# A minibinder against a bacterial MarR-family DNA-binding transcriptional regulator

Target sequence: MISEEEMQIWHMWKSSYTNIFGRVVKDMFEQTGLSEGDFGILDRLDLYGKGKLRQQELADSMDWTKSRLSHHLTRMEKRGLVLREPLETERGVQVITTSAGKSALNNARPVVSVAIREHFLELLTEQDIDSITNLAERAKAKS

Starting minibinder, 86 residues: SNYLFTVIISKRFNEKLGLVEIKVRADSVHNVGFLMDIVRAEFPELKLSPDYLELTIIGRISDEDFERIKELLRENGVNVEERPAQ

The predicted pose of the binder on its target:
């Protein structure tokens, strides 16, 4: 069984993540109207697919179920941010960012960047950056 | 289980605004985002205000609208527990 002090470290980690990430998402939504899911989809489409990805690849990159992604994409299509087209040579669909979706992403990126700087990066020392990096590498190696 | 996560929901009348406030408390910031996406899709006229583990929904919300919001969440895999407002 872990100690009270060890449990407190766990709670501090969870609380810090919730507070920092919550502030970034709140700033983004209030200033741009994009949710975390909206931004995550548009950002991945741009970074990994130059504005288009197979729906299955997108779901995998987000660690979402196919059903969850499909429903979210339907809502984004209704808002004109993306569209879906059947693949020519195989079963499945391709998700494509519209010009409105590209504009929304371009407008949101500076807002998210400022929020990350203000709520996360400005808190960090060089020692903190090293510690985060080393922890992340150890966590990845165990998976 | 047949649900993704549980929320605690409450409703009150905000006399200063003259509007109904619904507060939905989730177990993660990511699930607050999920709730926002669902509610915004059917109720685009309501104001949504995320804050950490809580989503506040504000507007002209009838009793029927409140029941519909709860059912909408259930349709999307959310277990809804209603509590009195504080």
């Amino acid at each position: 069984m872990i100690s009270e002090e060890e449990m407190q470290i766990w709670h501090m980690w969870k609380s810090s993540y919730t507070n920092i990430f919550g502030r970034v998402v709140k700033d983004m939504f209030e200033q741009t109207g994009l949710s975390e899911g909206d931004f995550g989809i548009l950002d991945r489409l741009d970074l990994y697919g130059k504005g288009k990805l197979r729906q299955q690849e997108l779901a995998d990159s987000m660690d979402w179920t196919k059903s969850r992604l499909s429903h979210h994409l339907t809502r984004m299509e209704k808002r004109g941010l993306v569209l879906r087209e059947p693949l020519e040579t195989e079963r499945g669909v391709q998700v494509i960012t519209t010009s409105a979706g590209k504009s929304a992403l371009n407008n949101a990126r500076p807002v998210v960047s400022v929020a990350i700087r203000e709520h996360f990066l400005e808190l960090l020392t060089e020692q903190d950056i090293d510690s985060i990096t080393n922890l992340a590498e150890r966590a990845k190696a165990k998976s | 289980s047949n649900y993704l996560f549980t929320v605690i929901i409450s409703k009150r009348f905000n006399e200063k605004l003259g509007l109904v406030e619904i507060k939905v408390r989730a177990d993660s910031v990511h699930n607050v985002g999920f709730l926002m996406d669902i509610v915004r899709a059917e109720f685009p006229e309501l104001k949504l205000s995320p804050d950490y583990l809580e989503l506040t929904i504000i507007g002209r919300i009838s009793d029927e609208d409140f029941e519909r919001i709860k059912e909408l969440l259930r349709e999307n895999g959310v277990n809804v527990e209603e509590r009195p407002a504080q």

The site on the regulator was mostly helical. It included a largely nonpolar stretch (Y17, T18, F21, G22, V25, F29), a polar segment (G33, S35, E36, D38) and a basic face (R68, H71, H72, R75, R79). The starting binder met it through helix 1, strand 3 and the following loop. All structures and outcomes described here are computational predictions, untested by experiment.

## Helix 1 and the binder's loop at Y52

Step 1 applied D37S/I38V/D51E to the starting design. Binder D37 had hydrogen-bonded to target S35 and H72, while I38 and D51 had only grazed target R75 and K26, respectively. The combination was predicted to destabilize the complex strongly. The variant could not be placed reliably. Losing the aspartate's hydrogen bonds may have mattered, but no substitution was tested alone.

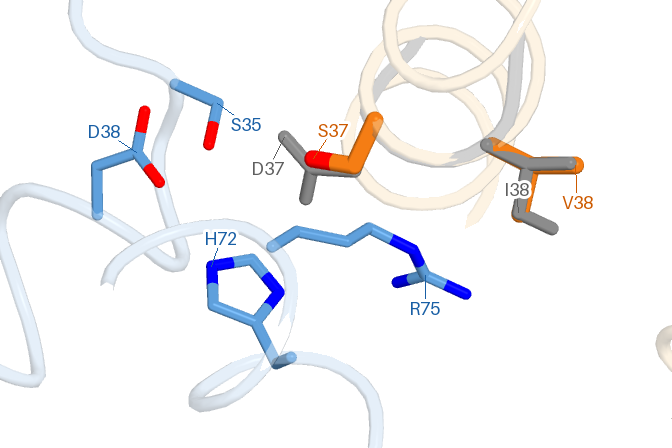
D37S/I38V laid onto the earlier pose near target S35, D38, H72 and R75, with old side chains gray, new ones orange and target residues blue. Only one of the repeated predictions is pictured each time, with dashes for its possible hydrogen bonds; the text counts only contacts that most of the models share.

Step 2 combined A41R/L48R/Y52N. Binder A41 had rested against target R75, L48 against target F29, and Y52 against target N19 and R23, with a hydrogen bond to the latter. A large destabilization was predicted, and the binding mode became uncertain. Positive charges beside an arginine and a phenylalanine were both plausible liabilities.

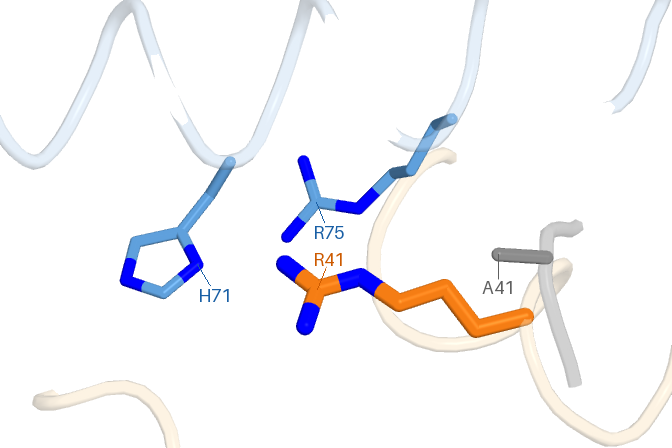
A41R laid onto the earlier pose beside target H71 and R75.

In step 3, Y52W replaced only the loop tyrosine that lay against target N19 and R23. This was predicted to destabilize the complex. No dependable pose emerged, so the cause was unclear, although the larger ring may have been hard to accommodate against the target helix.

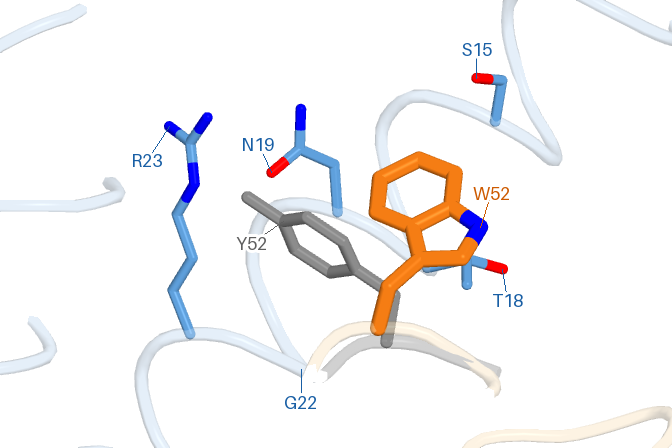
Y52W with target T18, N19, G22 and R23.

Step 4 tested A41R alone, at the alanine touching target R75. The complex was predicted to be strongly destabilized, with no well-defined arrangement of the partners. A long, positive side chain probably crowded and repelled the target's basic face, which could also account for much of the result in step 2.

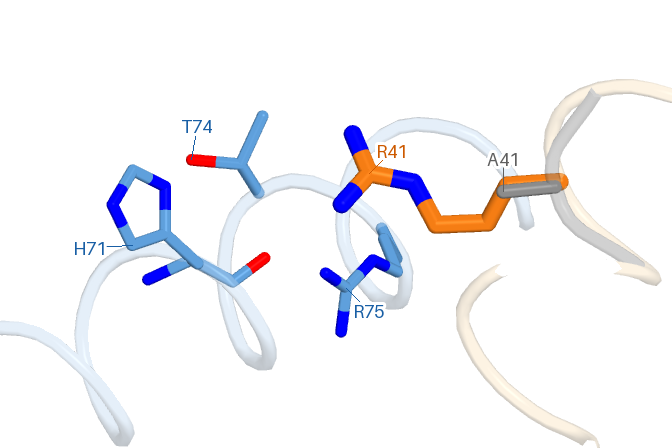
A41R laid onto the earlier pose near target H71, T74 and R75.

## Helix 2 and the surroundings of target F29

Step 5 introduced N76E in binder helix 2, where the asparagine had scarcely reached target R75. It was predicted to stabilize the complex greatly and became the running best. E76 formed a salt bridge with target R75 and a hydrogen bond to target H71, suggesting that its extra length and negative charge suited this face. Elsewhere, binder H30 gained packing against target Y17, and binder Y52 lost its hydrogen bond to target R23.

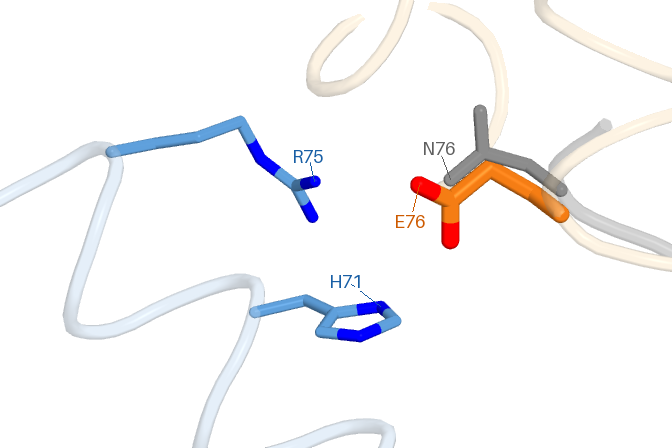
N76E with target H71 and R75.

With E76 retained, step 6 made M36L at a helix 1 methionine that had contacted target F29 and S35. The substitution was predicted to stabilize the complex and was carried forward. L36 kept only the F29 contact, and the backbone of binder P50 lost a hydrogen bond to target K26. The contacts did not explain the gain, though a less flexible leucine might settle against the aromatic ring at lower cost.

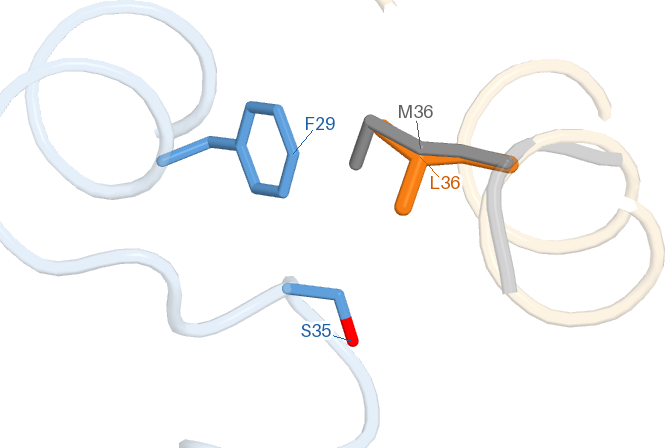
M36L with target F29 and S35.

Step 7 tried E54I in binder strand 4, at a position without lasting target contact. Predicted stability was essentially unchanged, and the running best remained M36L/N76E. The isoleucine did not engage the target either, which probably explained the indifference.

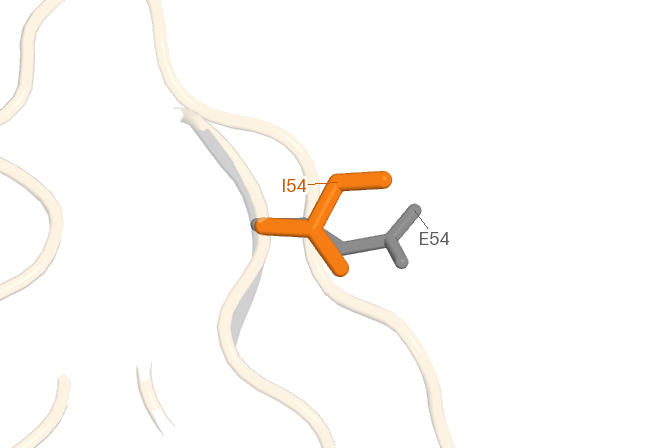
E54I, with no target residue close enough to be drawn.

In step 8, L48N changed the strand 3 leucine that leaned on target F29. It was predicted to destabilize the complex. The asparagine only brushed F29, and its polar amide was presumably a poorer partner for the ring.

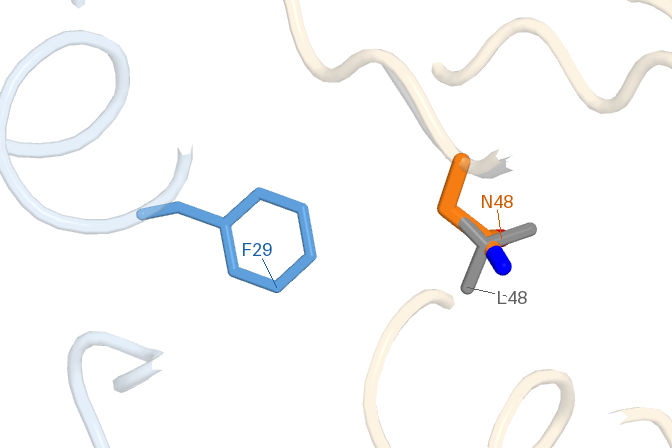
L48N beside target F29.

## Polar and aromatic contacts along helix 1

Step 9 made R40L. Binder R40 had formed a salt bridge with target D38 and a hydrogen bond to the backbone of target G33, while lying near the like charge of target R79. The prediction was a strongly destabilized complex. L40 lay against target F29 instead, and neither this contact nor the removal of a like charge appeared to repay the lost polar bonds.

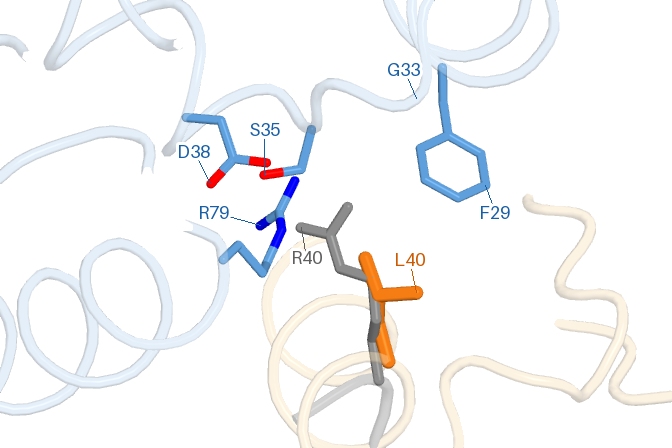
R40L with target F29, G33, S35, D38 and R79.

Step 10 tried R40F, replacing the same partner of target G33 and D38. This too was predicted to destabilize the complex severely. F40 contacted target F29, while binder P50 lost its own contact with that ring. Both replacements suggested that the position needed arginine's charge and hydrogen bonding more than nonpolar bulk.

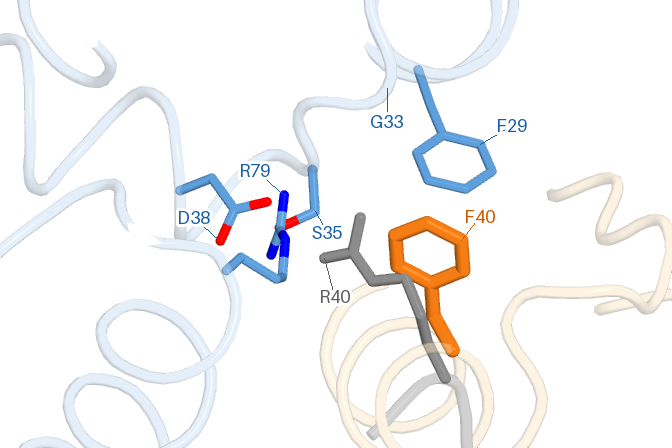
R40F with target F29, G33, S35, D38 and R79.

Step 11 combined F34Y/L36G/I38E. Binder F34 had pressed against target R68 and L36 against target F29, with I38 just reaching target R75. Together the substitutions were predicted to destabilize the complex greatly, leaving no trustworthy pose. Glycine may have removed packing and loosened the helix, but the effects could not be separated.

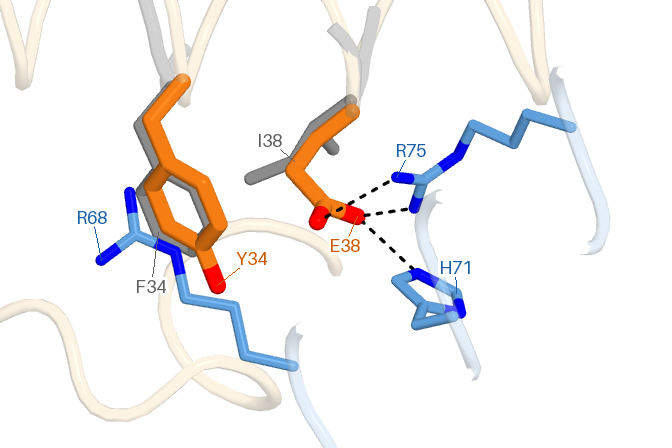
F34Y/I38E with target R68, H71 and R75.

In step 12, H30F replaced a histidine that hydrogen-bonded to target Y17 and E36 and nestled against both and target F21. Strong destabilization was predicted. F30 still touched F21 and E36, but lost Y17 and the hydrogen bonds. Although binder V29 gained contacts with target G22 and V25, a purely nonpolar ring seemed unable to stand in for histidine.

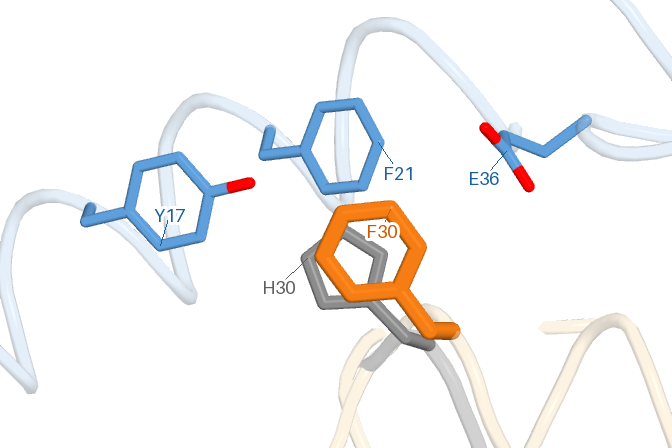
H30F with target Y17, F21 and E36.

Step 13 introduced R40Q/P50E/E76W. Binder R40 had bonded to target G33 and D38, P50 had sat against target F29, and E76 had paired with target H71 and R75. The set was predicted to destabilize the complex heavily, and the binder's placement was unresolved. Removing the charges behind the salt bridges was a likely contributor, in line with the single substitutions at those positions.

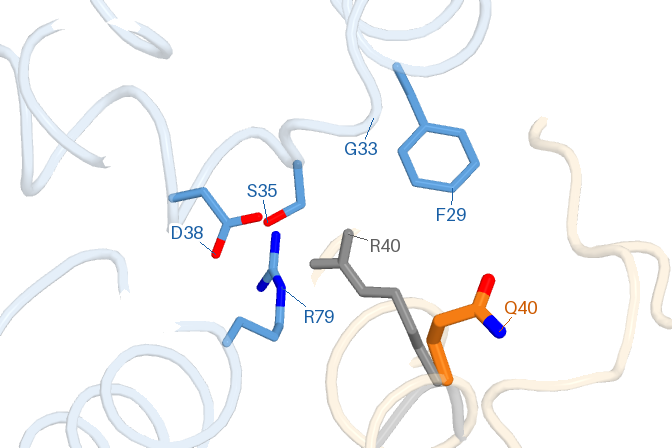
R40Q laid onto the earlier pose near target F29, G33, D38 and R79.

Step 14 made H30E/F34Y/L36M. Binder H30 had engaged target Y17, F21 and E36, while F34 and L36 had met target R68 and F29, respectively. A large destabilization of the complex was predicted. E30 kept the Y17 hydrogen bond and F21 contact but lost target E36, possibly through repulsion between the carboxylates. Y34 stayed against target R68, M36 touched target F29 and S35, and binder V29 gained target T18, G22 and V25. Reversing step 6 may also have contributed.

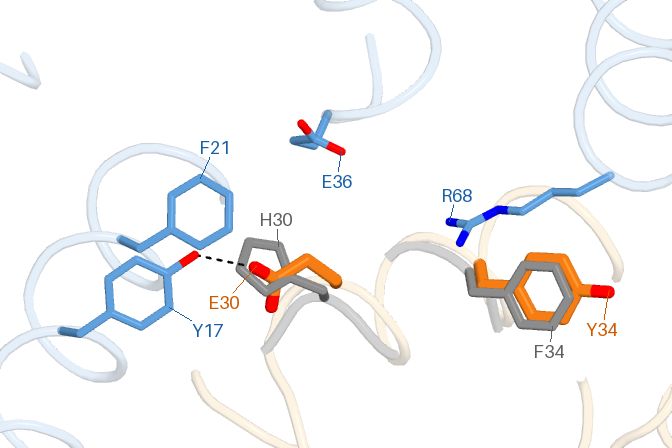
H30E/F34Y with target Y17, F21, E36 and R68.

## The surface around target F21 and G22

Step 15 combined V29I/L36M/E76N. Binder V29 had rested on target F21, L36 on target F29, and E76 had bonded to target H71 and R75. The substitutions were predicted to destabilize the complex strongly. I29 added target G22 and M36 kept target F29, but N76 hardly reached target R75. Binder P50 regained its backbone bond to target K26, while binder H30 lost packing against target Y17. Undoing steps 5 and 6 could explain the result, so the effect of V29I remained unknown.

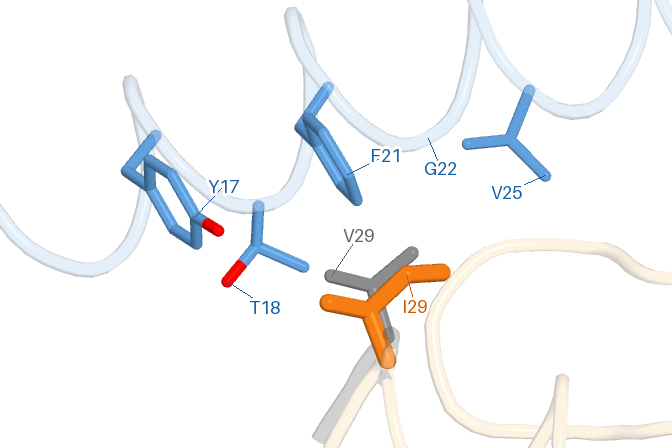
V29I with target Y17, T18, F21, G22 and V25.

Step 16 applied L35A/Y52G/R60N. In the running best, binder Y52 lay against target T18 and N19, while L35 and R60 had no persistent target contact. The combination was predicted to stabilize the complex and was kept. G52 only skimmed target G22, and A35 and N60 made no steady contact. Binder V29 gained target T18, G22 and V25, while binder L48 lost target F29. Removing the ring may have let helix 1 settle closer, but no substitution could be credited alone, and similar V29 contacts had appeared in destabilized variants.

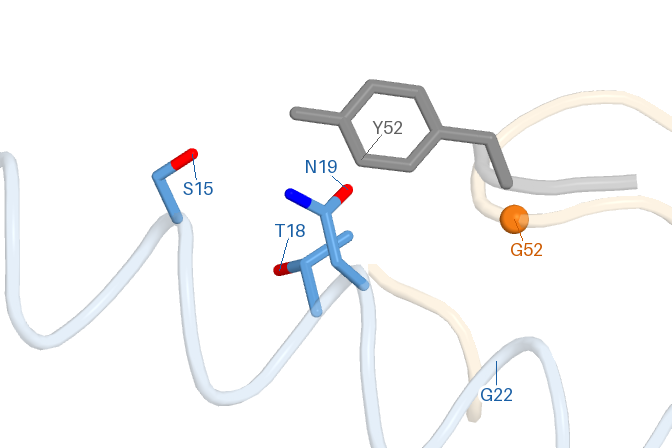
Y52G with target S15, T18, N19 and G22.

## The interface as a whole

The best design overall carried L35A/M36L/Y52G/R60N/N76E, which together were predicted to stabilize the complex greatly relative to the start. Its interface was modelled with confidence.

Final sequence: SNYLFTVIISKRFNEKLGLVEIKVRADSVHNVGFALDIVRAEFPELKLSPDGLELTIIGNISDEDFERIKELLREEGVNVEERPAQ

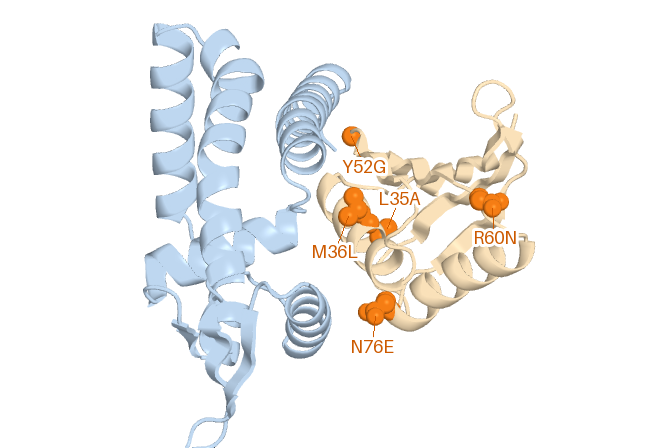
The whole final complex, with the target pale blue, the binder pale orange and side chains that differ from the start as orange spheres.

The predictions favored a binder with matched polar groups: histidine at position 30 for target Y17 and E36, arginine at 40 for target G33 and D38, and glutamate at 76 for target H71 and R75. Against target F29 they preferred leucine to methionine at binder position 36, and leucine to asparagine at 48, although the latter contact was absent from the final model. Binder V29 near target F21, F34 on target R68, and D37 at target S35 and H72 also carried the interface, but were never varied alone.

Small side chains were favored at binder position 41 and possibly at 52, where glycine was tested only in combination. The changes to avoid, as predicted, were arginine at 41 facing target R75, tryptophan at 52, and nonpolar replacements for binder H30 or R40.